The target is a DUF2845 domain-containing protein from Pseudoxanthomonas, possibly just one domain of it.

Target sequence: MRAAIFCFFLLLSAPALADTYAFGNRLVVSGDGAGKVMEVAGKPDRIVNLENEQGAVYGERWDYYLGGKTVSIYLIDGIVKQITEAR

Starting nanobody sequence: EVQLVESGGGLVQPGGSLRLSCAASGRTDDVNLMGWYRQAPGKGRELVAGIRVRDGRTGYADSVKGRFTISRDNAKNTLYLQMNSLRPEDTAVYYCAFSLREGNMFSLRNFDYWGQGTLVTVSS

A model of the two together, with the target as the first chain:
């Protein structure tokens, strides 16, 4: 009971750090819908299902291959939750 | 190592213009990203406009595109935001920020140096 309450507050108390990425002169930000991502960044090069440890799908990762780097946009229920940029 | 000071905020009527300046001092050689962020009452801090130093590429939030222009004067170590056709919803504290990180991530957590902010109020 106490541990669950603490975990619940920790999960809810952190404001989501908004991710923002510039595709050309337009931005994709956390909270954007899949439609806006498509309009701004275009069709992803690869779409990967996000699975928990039990194999249940809970979202998608859209990968964009941009000149030797990969930009990944994580969508849950069609909403951007995270963006990463990796080489 | 980098100090940022904003200026140019104030009260302006809807449809008016303001030009914000961000004077940078200290060691700026490694700065890759520069941006203007704003925070309206009750809202999170959001990117308004950004520029990548390496190639001058700019990006704008949809809400300001076509009205705001980010620019820099490399010789004066100064970042600017020209704000035209101002609306009441542009009312916020505006911050300049610099980042040393490579790439195009303008996420708040990537910015190491922040100014103190300058208030812009758009009201009739």

The site centres on the target strand from Thr20 to Ala22 and its flanking loops. It extends to strand residues Arg26, Leu27, Ile83 and Glu85, and to Lys36 in a helix. Numbering runs sequentially along each chain, without an antibody scheme. All structures and binding outcomes here come from computation rather than experiment. Each candidate makes replacements in the best nanobody so far, called the reference.

What happens on changing methionine 105 to alanine in the binder's CDR3 loop?

Prediction: The candidate underperforms badly in silico. Met105 rests against the target's Tyr21, Ile83 and Glu85, whereas the alanine version has no reliable binding position. A methyl group is probably too short to cover this patch.

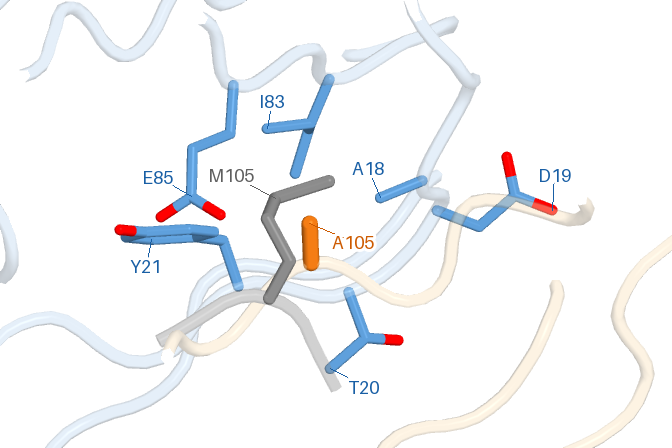
Methionine 105 to alanine near target Tyr21, Ile83 and Glu85, with the old side chain gray, the new one orange and target residues blue. Throughout, dashed lines are the polar contacts of just the one model drawn; only those that persist from model to model count as bonds in the text.

What about arginine 57 to valine and glycine 59 to histidine in CDR2, with serine 107 to glutamine in CDR3?

Prediction: Together they are predicted to impair binding severely. Arg57 and Gly59 only graze the target, while Ser107 hydrogen-bonds to its Asp19 and the backbone of Thr20. No dependable complex emerges; glutamine may be too long, but its effect is not isolated.

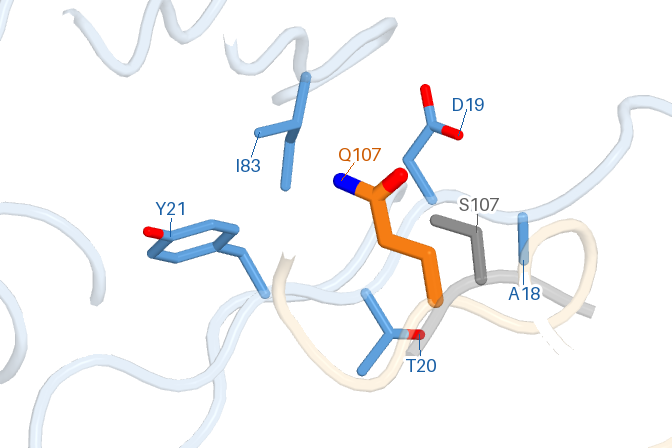
Serine 107 to glutamine beside target Asp19 and Thr20.

How do arginine 52 to tyrosine, glycine 59 to serine and asparagine 104 to glycine fare?

Prediction: This set is expected to be very harmful. It removes a CDR2 positive charge near target Lys69, but also the Asn104 side chain, which lies against target Tyr21 and hydrogen-bonds to Ala22's backbone. Docking becomes uncertain, perhaps because glycine loosens CDR3.

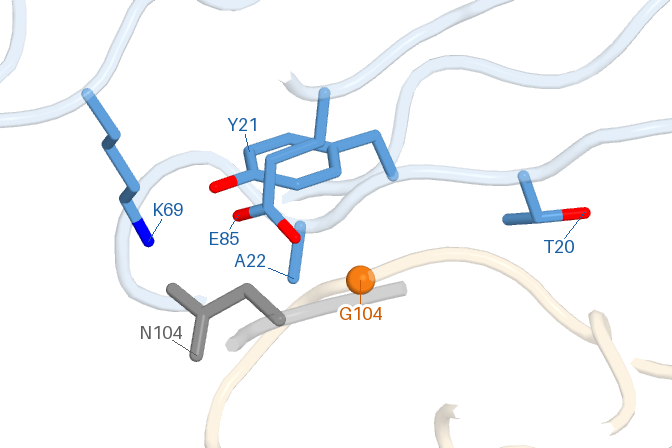
Asparagine 104 to glycine near target Tyr21 and Ala22.

What does serine 107 to tyrosine do alone?

Prediction: It is predicted to impair binding greatly. Serine's hydrogen bonds to target Asp19 and Thr20 give way to an unresolved interface. An aromatic ring probably cannot fit where the two backbones run so close.

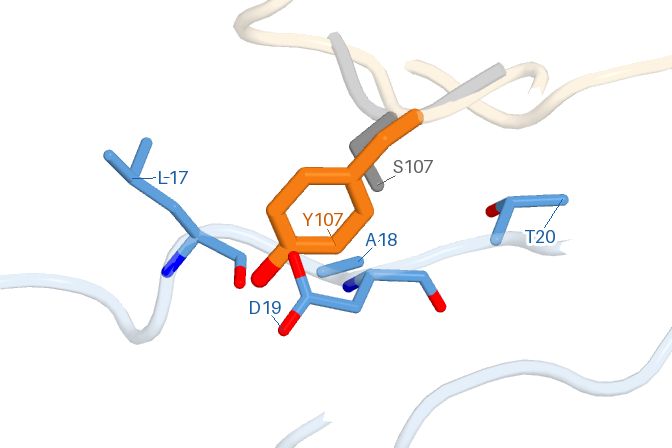
Serine 107 to tyrosine alongside target Leu17 through Thr20.

What follows from glycine 103 to aspartate, methionine 105 to leucine and arginine 109 to asparagine, all in CDR3?

Prediction: The candidate underperforms by a wide margin in silico and cannot be placed with confidence. Arg109's salt bridge to target Asp19 is removed, aspartate may repel target Glu85, and branched leucine may fit methionine's patch poorly. Any of these could contribute.

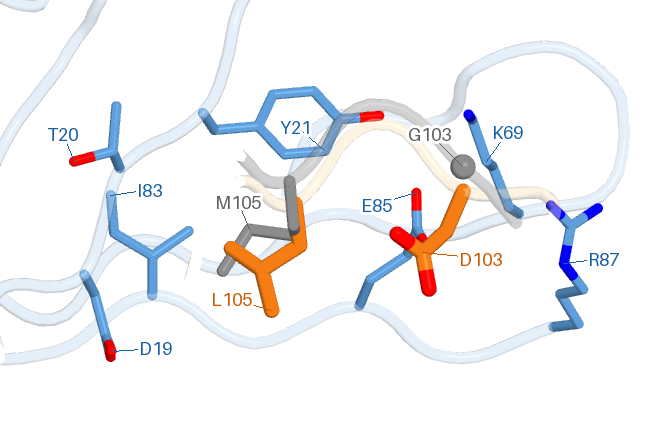
Methionine 105 to leucine and glycine 103 to aspartate near target Tyr21, Ile83 and Glu85.

How does glycine 103 to arginine compare with the reference?

Prediction: This replacement is computed to be highly harmful. Gly103 brushes target Lys69 and Glu85; with arginine, no clear arrangement remains. Although arginine could pair with glutamate, the loop may need glycine's small size or flexibility.

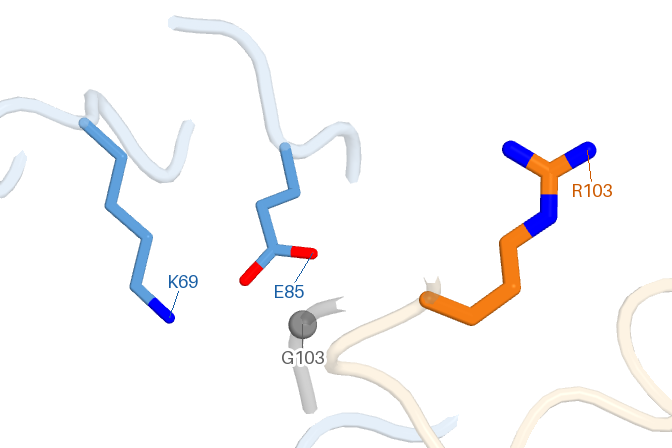
Glycine 103 to arginine near target Lys69 and Glu85.

What if arginine 52 to threonine accompanies asparagine 104 to arginine and methionine 105 to histidine?

Prediction: Modelled binding is heavily impaired, and the nanobody's placement is doubtful. Asn104 and Met105 both lean on target Tyr21, so disturbing them plausibly outweighs any relief of repulsion between the binder's Arg52 and the target's Lys69.

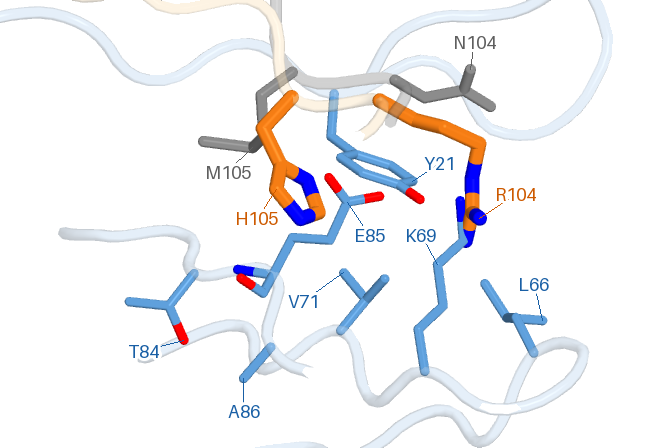
Asparagine 104 to arginine and methionine 105 to histidine near target Tyr21, Lys69 and Glu85.

And glycine 103 to asparagine?

Prediction: It is predicted to be harmful, though less so than arginine. Glycine's light contact with target Lys69 and Glu85 again yields to an uncertain complex. Asparagine is neutral, which suggests that crowding or backbone shape matters beyond charge.

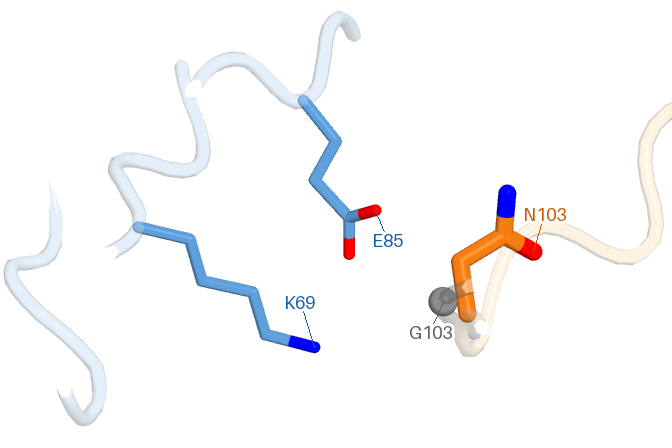
Glycine 103 to asparagine near target Lys69 and Glu85.

What comes of glycine 103 to leucine, serine 107 to asparagine and leucine 108 to aspartate?

Prediction: In silico, the combination underperforms severely, with no trustworthy fit. Leu108 only skims target Ala18. Likelier causes are the larger side chains at 103, near target Glu85, and at 107, beside target Asp19.

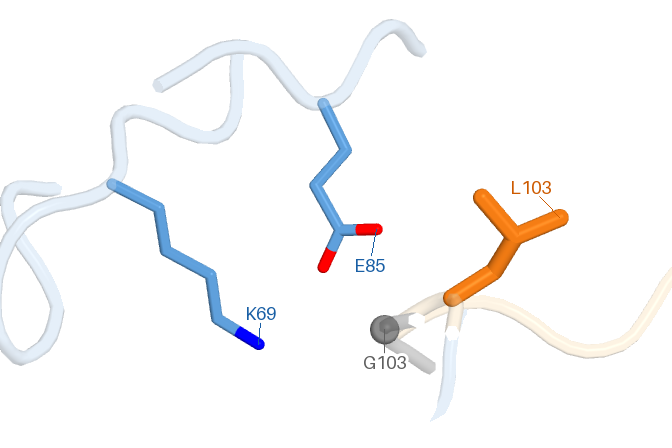
Glycine 103 to leucine near target Lys69 and Glu85.

What is the effect of leucine 108 to glutamate in CDR3?

Prediction: It is predicted to improve binding, and this candidate becomes the reference. Both residues make only glancing contact with target Ala18, and Asn104 loses its side-chain hydrogen bond to target Ala22. The contacts do not explain the gain, though a charged residue may suit the interface's edge.

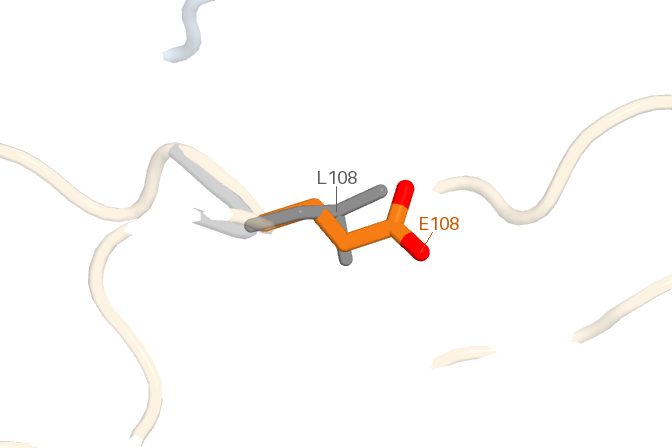
Leucine 108 to glutamate, with no target residue near enough to draw.

How about threonine 58 to valine, glycine 103 to alanine and serine 107 to alanine?

Prediction: These are expected to impair binding sharply, leaving the interface undefined. Thr58 merely borders target Gly24 and Asn25. Alanine adds bulk at 103 and, at 107, removes the hydroxyl that bonds to target Asp19 and Thr20; either could matter.

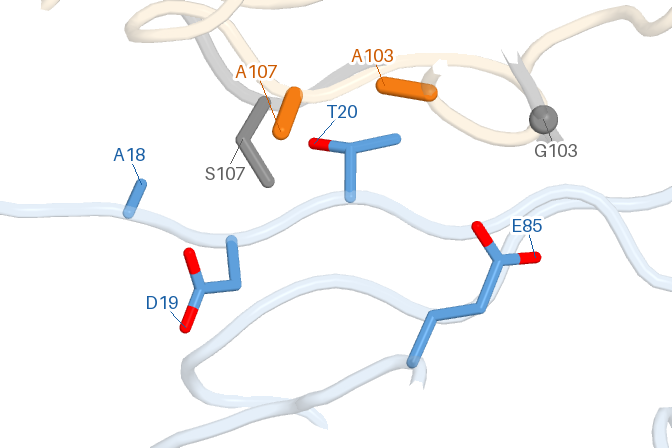
Serine 107 to alanine and glycine 103 to alanine near target Asp19, Thr20 and Glu85.

What happens with phenylalanine 106 to tryptophan in CDR3?

Prediction: The replacement is predicted to be harmless but no real help, so the reference stays. Either aromatic residue lies against target Thr20 and Ala22 and keeps the backbone hydrogen bond with Thr20. There appears to be room for the larger ring.

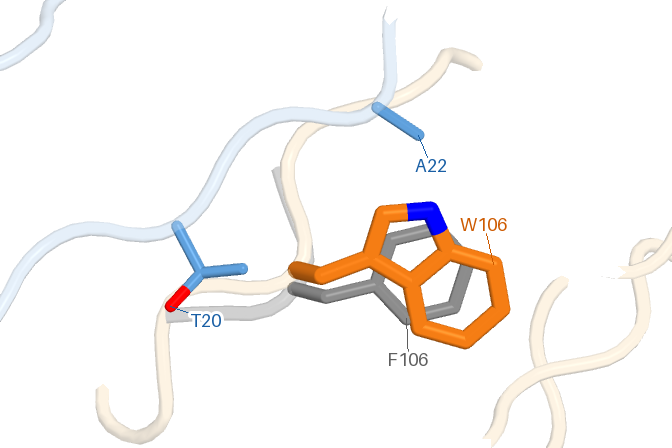
Phenylalanine 106 to tryptophan beside target Thr20 and Ala22.

What if phenylalanine 106 to tryptophan comes with threonine 28 to isoleucine in CDR1 and arginine 54 to glycine in CDR2?

Prediction: This candidate outperforms the reference in silico, and all three replacements carry forward. Positions 28 and 54 have no lasting target contact before or after. Trp106 keeps the contacts with target Thr20 but not Ala22, and Asn104 now bonds to Ala22 through its side chain instead of its backbone. These shifts leave the gain unexplained.

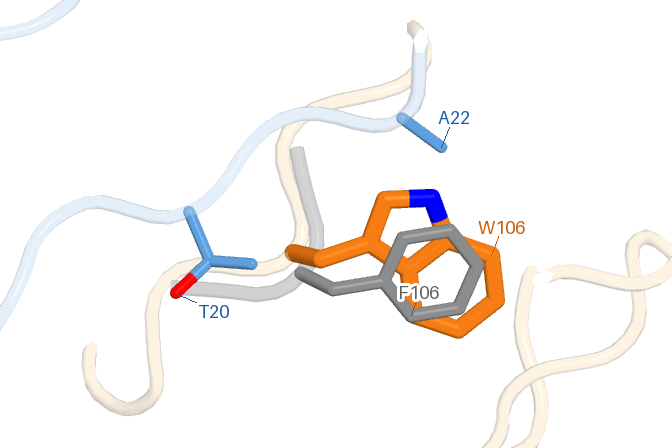
Phenylalanine 106 to tryptophan in this candidate, with target Thr20 and Ala22.

How do asparagine 32 to tyrosine, methionine 105 to glycine and tryptophan 106 to phenylalanine perform?

Prediction: They underperform drastically in silico, with no convincing docking. Asn32 in CDR1 has no stable target contact, and phenylalanine serves at 106 in earlier references. Suspicion therefore falls on losing methionine's packing against target Tyr21, Ile83 and Glu85.

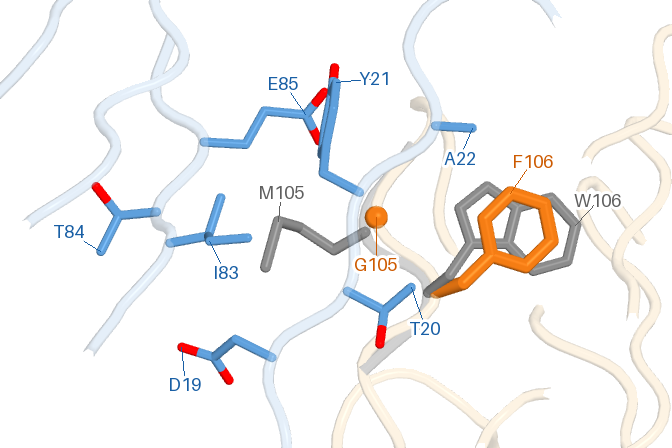
Methionine 105 to glycine and tryptophan 106 to phenylalanine near target Thr20, Tyr21 and Ile83.

What results from glycine 59 to methionine, asparagine 104 to arginine and serine 107 to glycine?

Prediction: The set is predicted to be very harmful. Met59 gains packing against target Asn25 and Leu27, and Arg104 lies along target Tyr21 and Ala22. However, Gly107 loses serine's hydrogen bonds, and framework residues Tyr60 and Lys65 lose theirs to target Asn25. The added packing apparently cannot compensate.

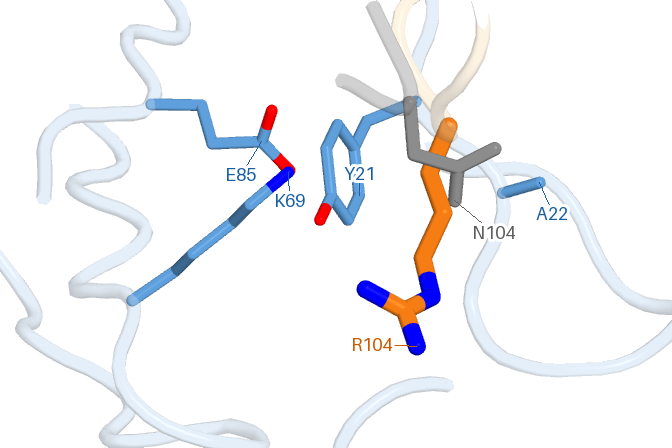
Asparagine 104 to arginine near target Tyr21 and Ala22.

What about glycine 103 to isoleucine, asparagine 104 to tyrosine and tryptophan 106 to phenylalanine?

Prediction: Computed binding is greatly impaired, and the complex is no longer well defined. Gly103 and Asn104 sit by target Glu85, with Asn104 also bonding to target Ala22. Bulky neighbours here may distort the loop.

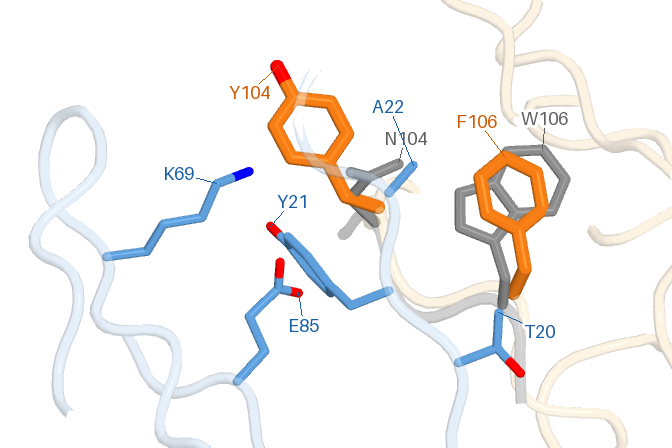
Asparagine 104 to tyrosine and tryptophan 106 to phenylalanine near target Thr20, Tyr21 and Ala22.

What do aspartate 30 to serine, arginine 57 to leucine and threonine 58 to alanine do?

Prediction: Jointly they are predicted to be helpful, giving a new reference. Position 30 in CDR1 still lacks steady contact, Leu57 now grazes target Gly24, and Ala58, like threonine, skims Gly24 and Asn25. Elsewhere, Met105 reaches target Thr84, and Arg52 no longer sits close to target Lys69. Asn104 gains packing and backbone pairing with target Ala22, losing its previous hydrogen bonds to Ala22 and Glu85. No single replacement can be credited.

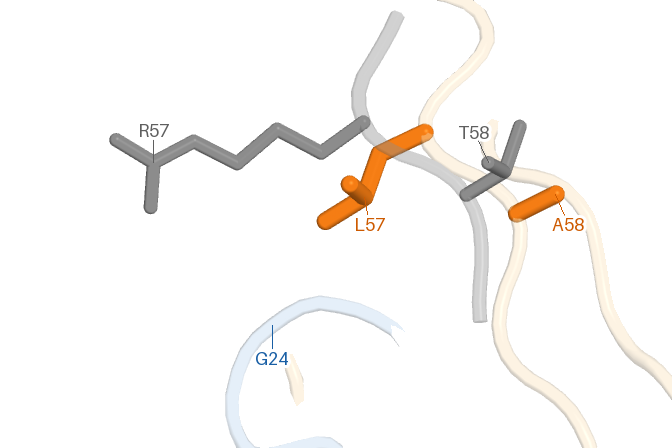
Threonine 58 to alanine and arginine 57 to leucine near target Gly24.

This last candidate is the best overall and far outperforms the starting nanobody in silico. It carries Ile28, Ser30, Gly54, Leu57, Ala58, Trp106 and Glu108.

Final sequence: EVQLVESGGGLVQPGGSLRLSCAASGRIDSVNLMGWYRQAPGKGRELVAGIRVGDGLAGYADSVKGRFTISRDNAKNTLYLQMNSLRPEDTAVYYCAFSLREGNMWSERNFDYWGQGTLVTVSS

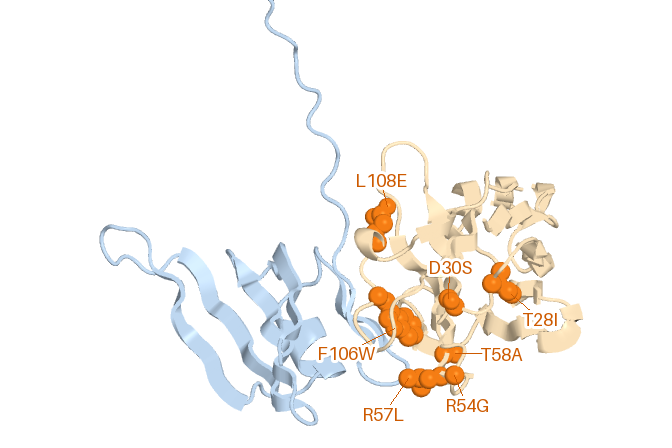
The final complex, with the target pale blue, the binder pale orange and side chains that differ from the start as orange spheres.

The predictions favor a CDR3 that pairs its backbone with the target from Ala18 to Ala22. They favor asparagine at 104 against target Tyr21, methionine's long, flexible chain at 105, an aromatic ring at 106 and serine's small hydroxyl at 107. Glutamate suits 108, where in the final model it meets target Leu17 and hydrogen-bonds to Ala18.

Around this core, the binder's Arg109 forms a salt bridge with target Asp19. The framework, never varied here, adds Leu47 against target Leu27, Tyr60 bonded to target Asn25, and Asp62 paired with target Arg26 and Lys36. The predictions argue against adding a side chain at 103, shortening 105 or enlarging 107.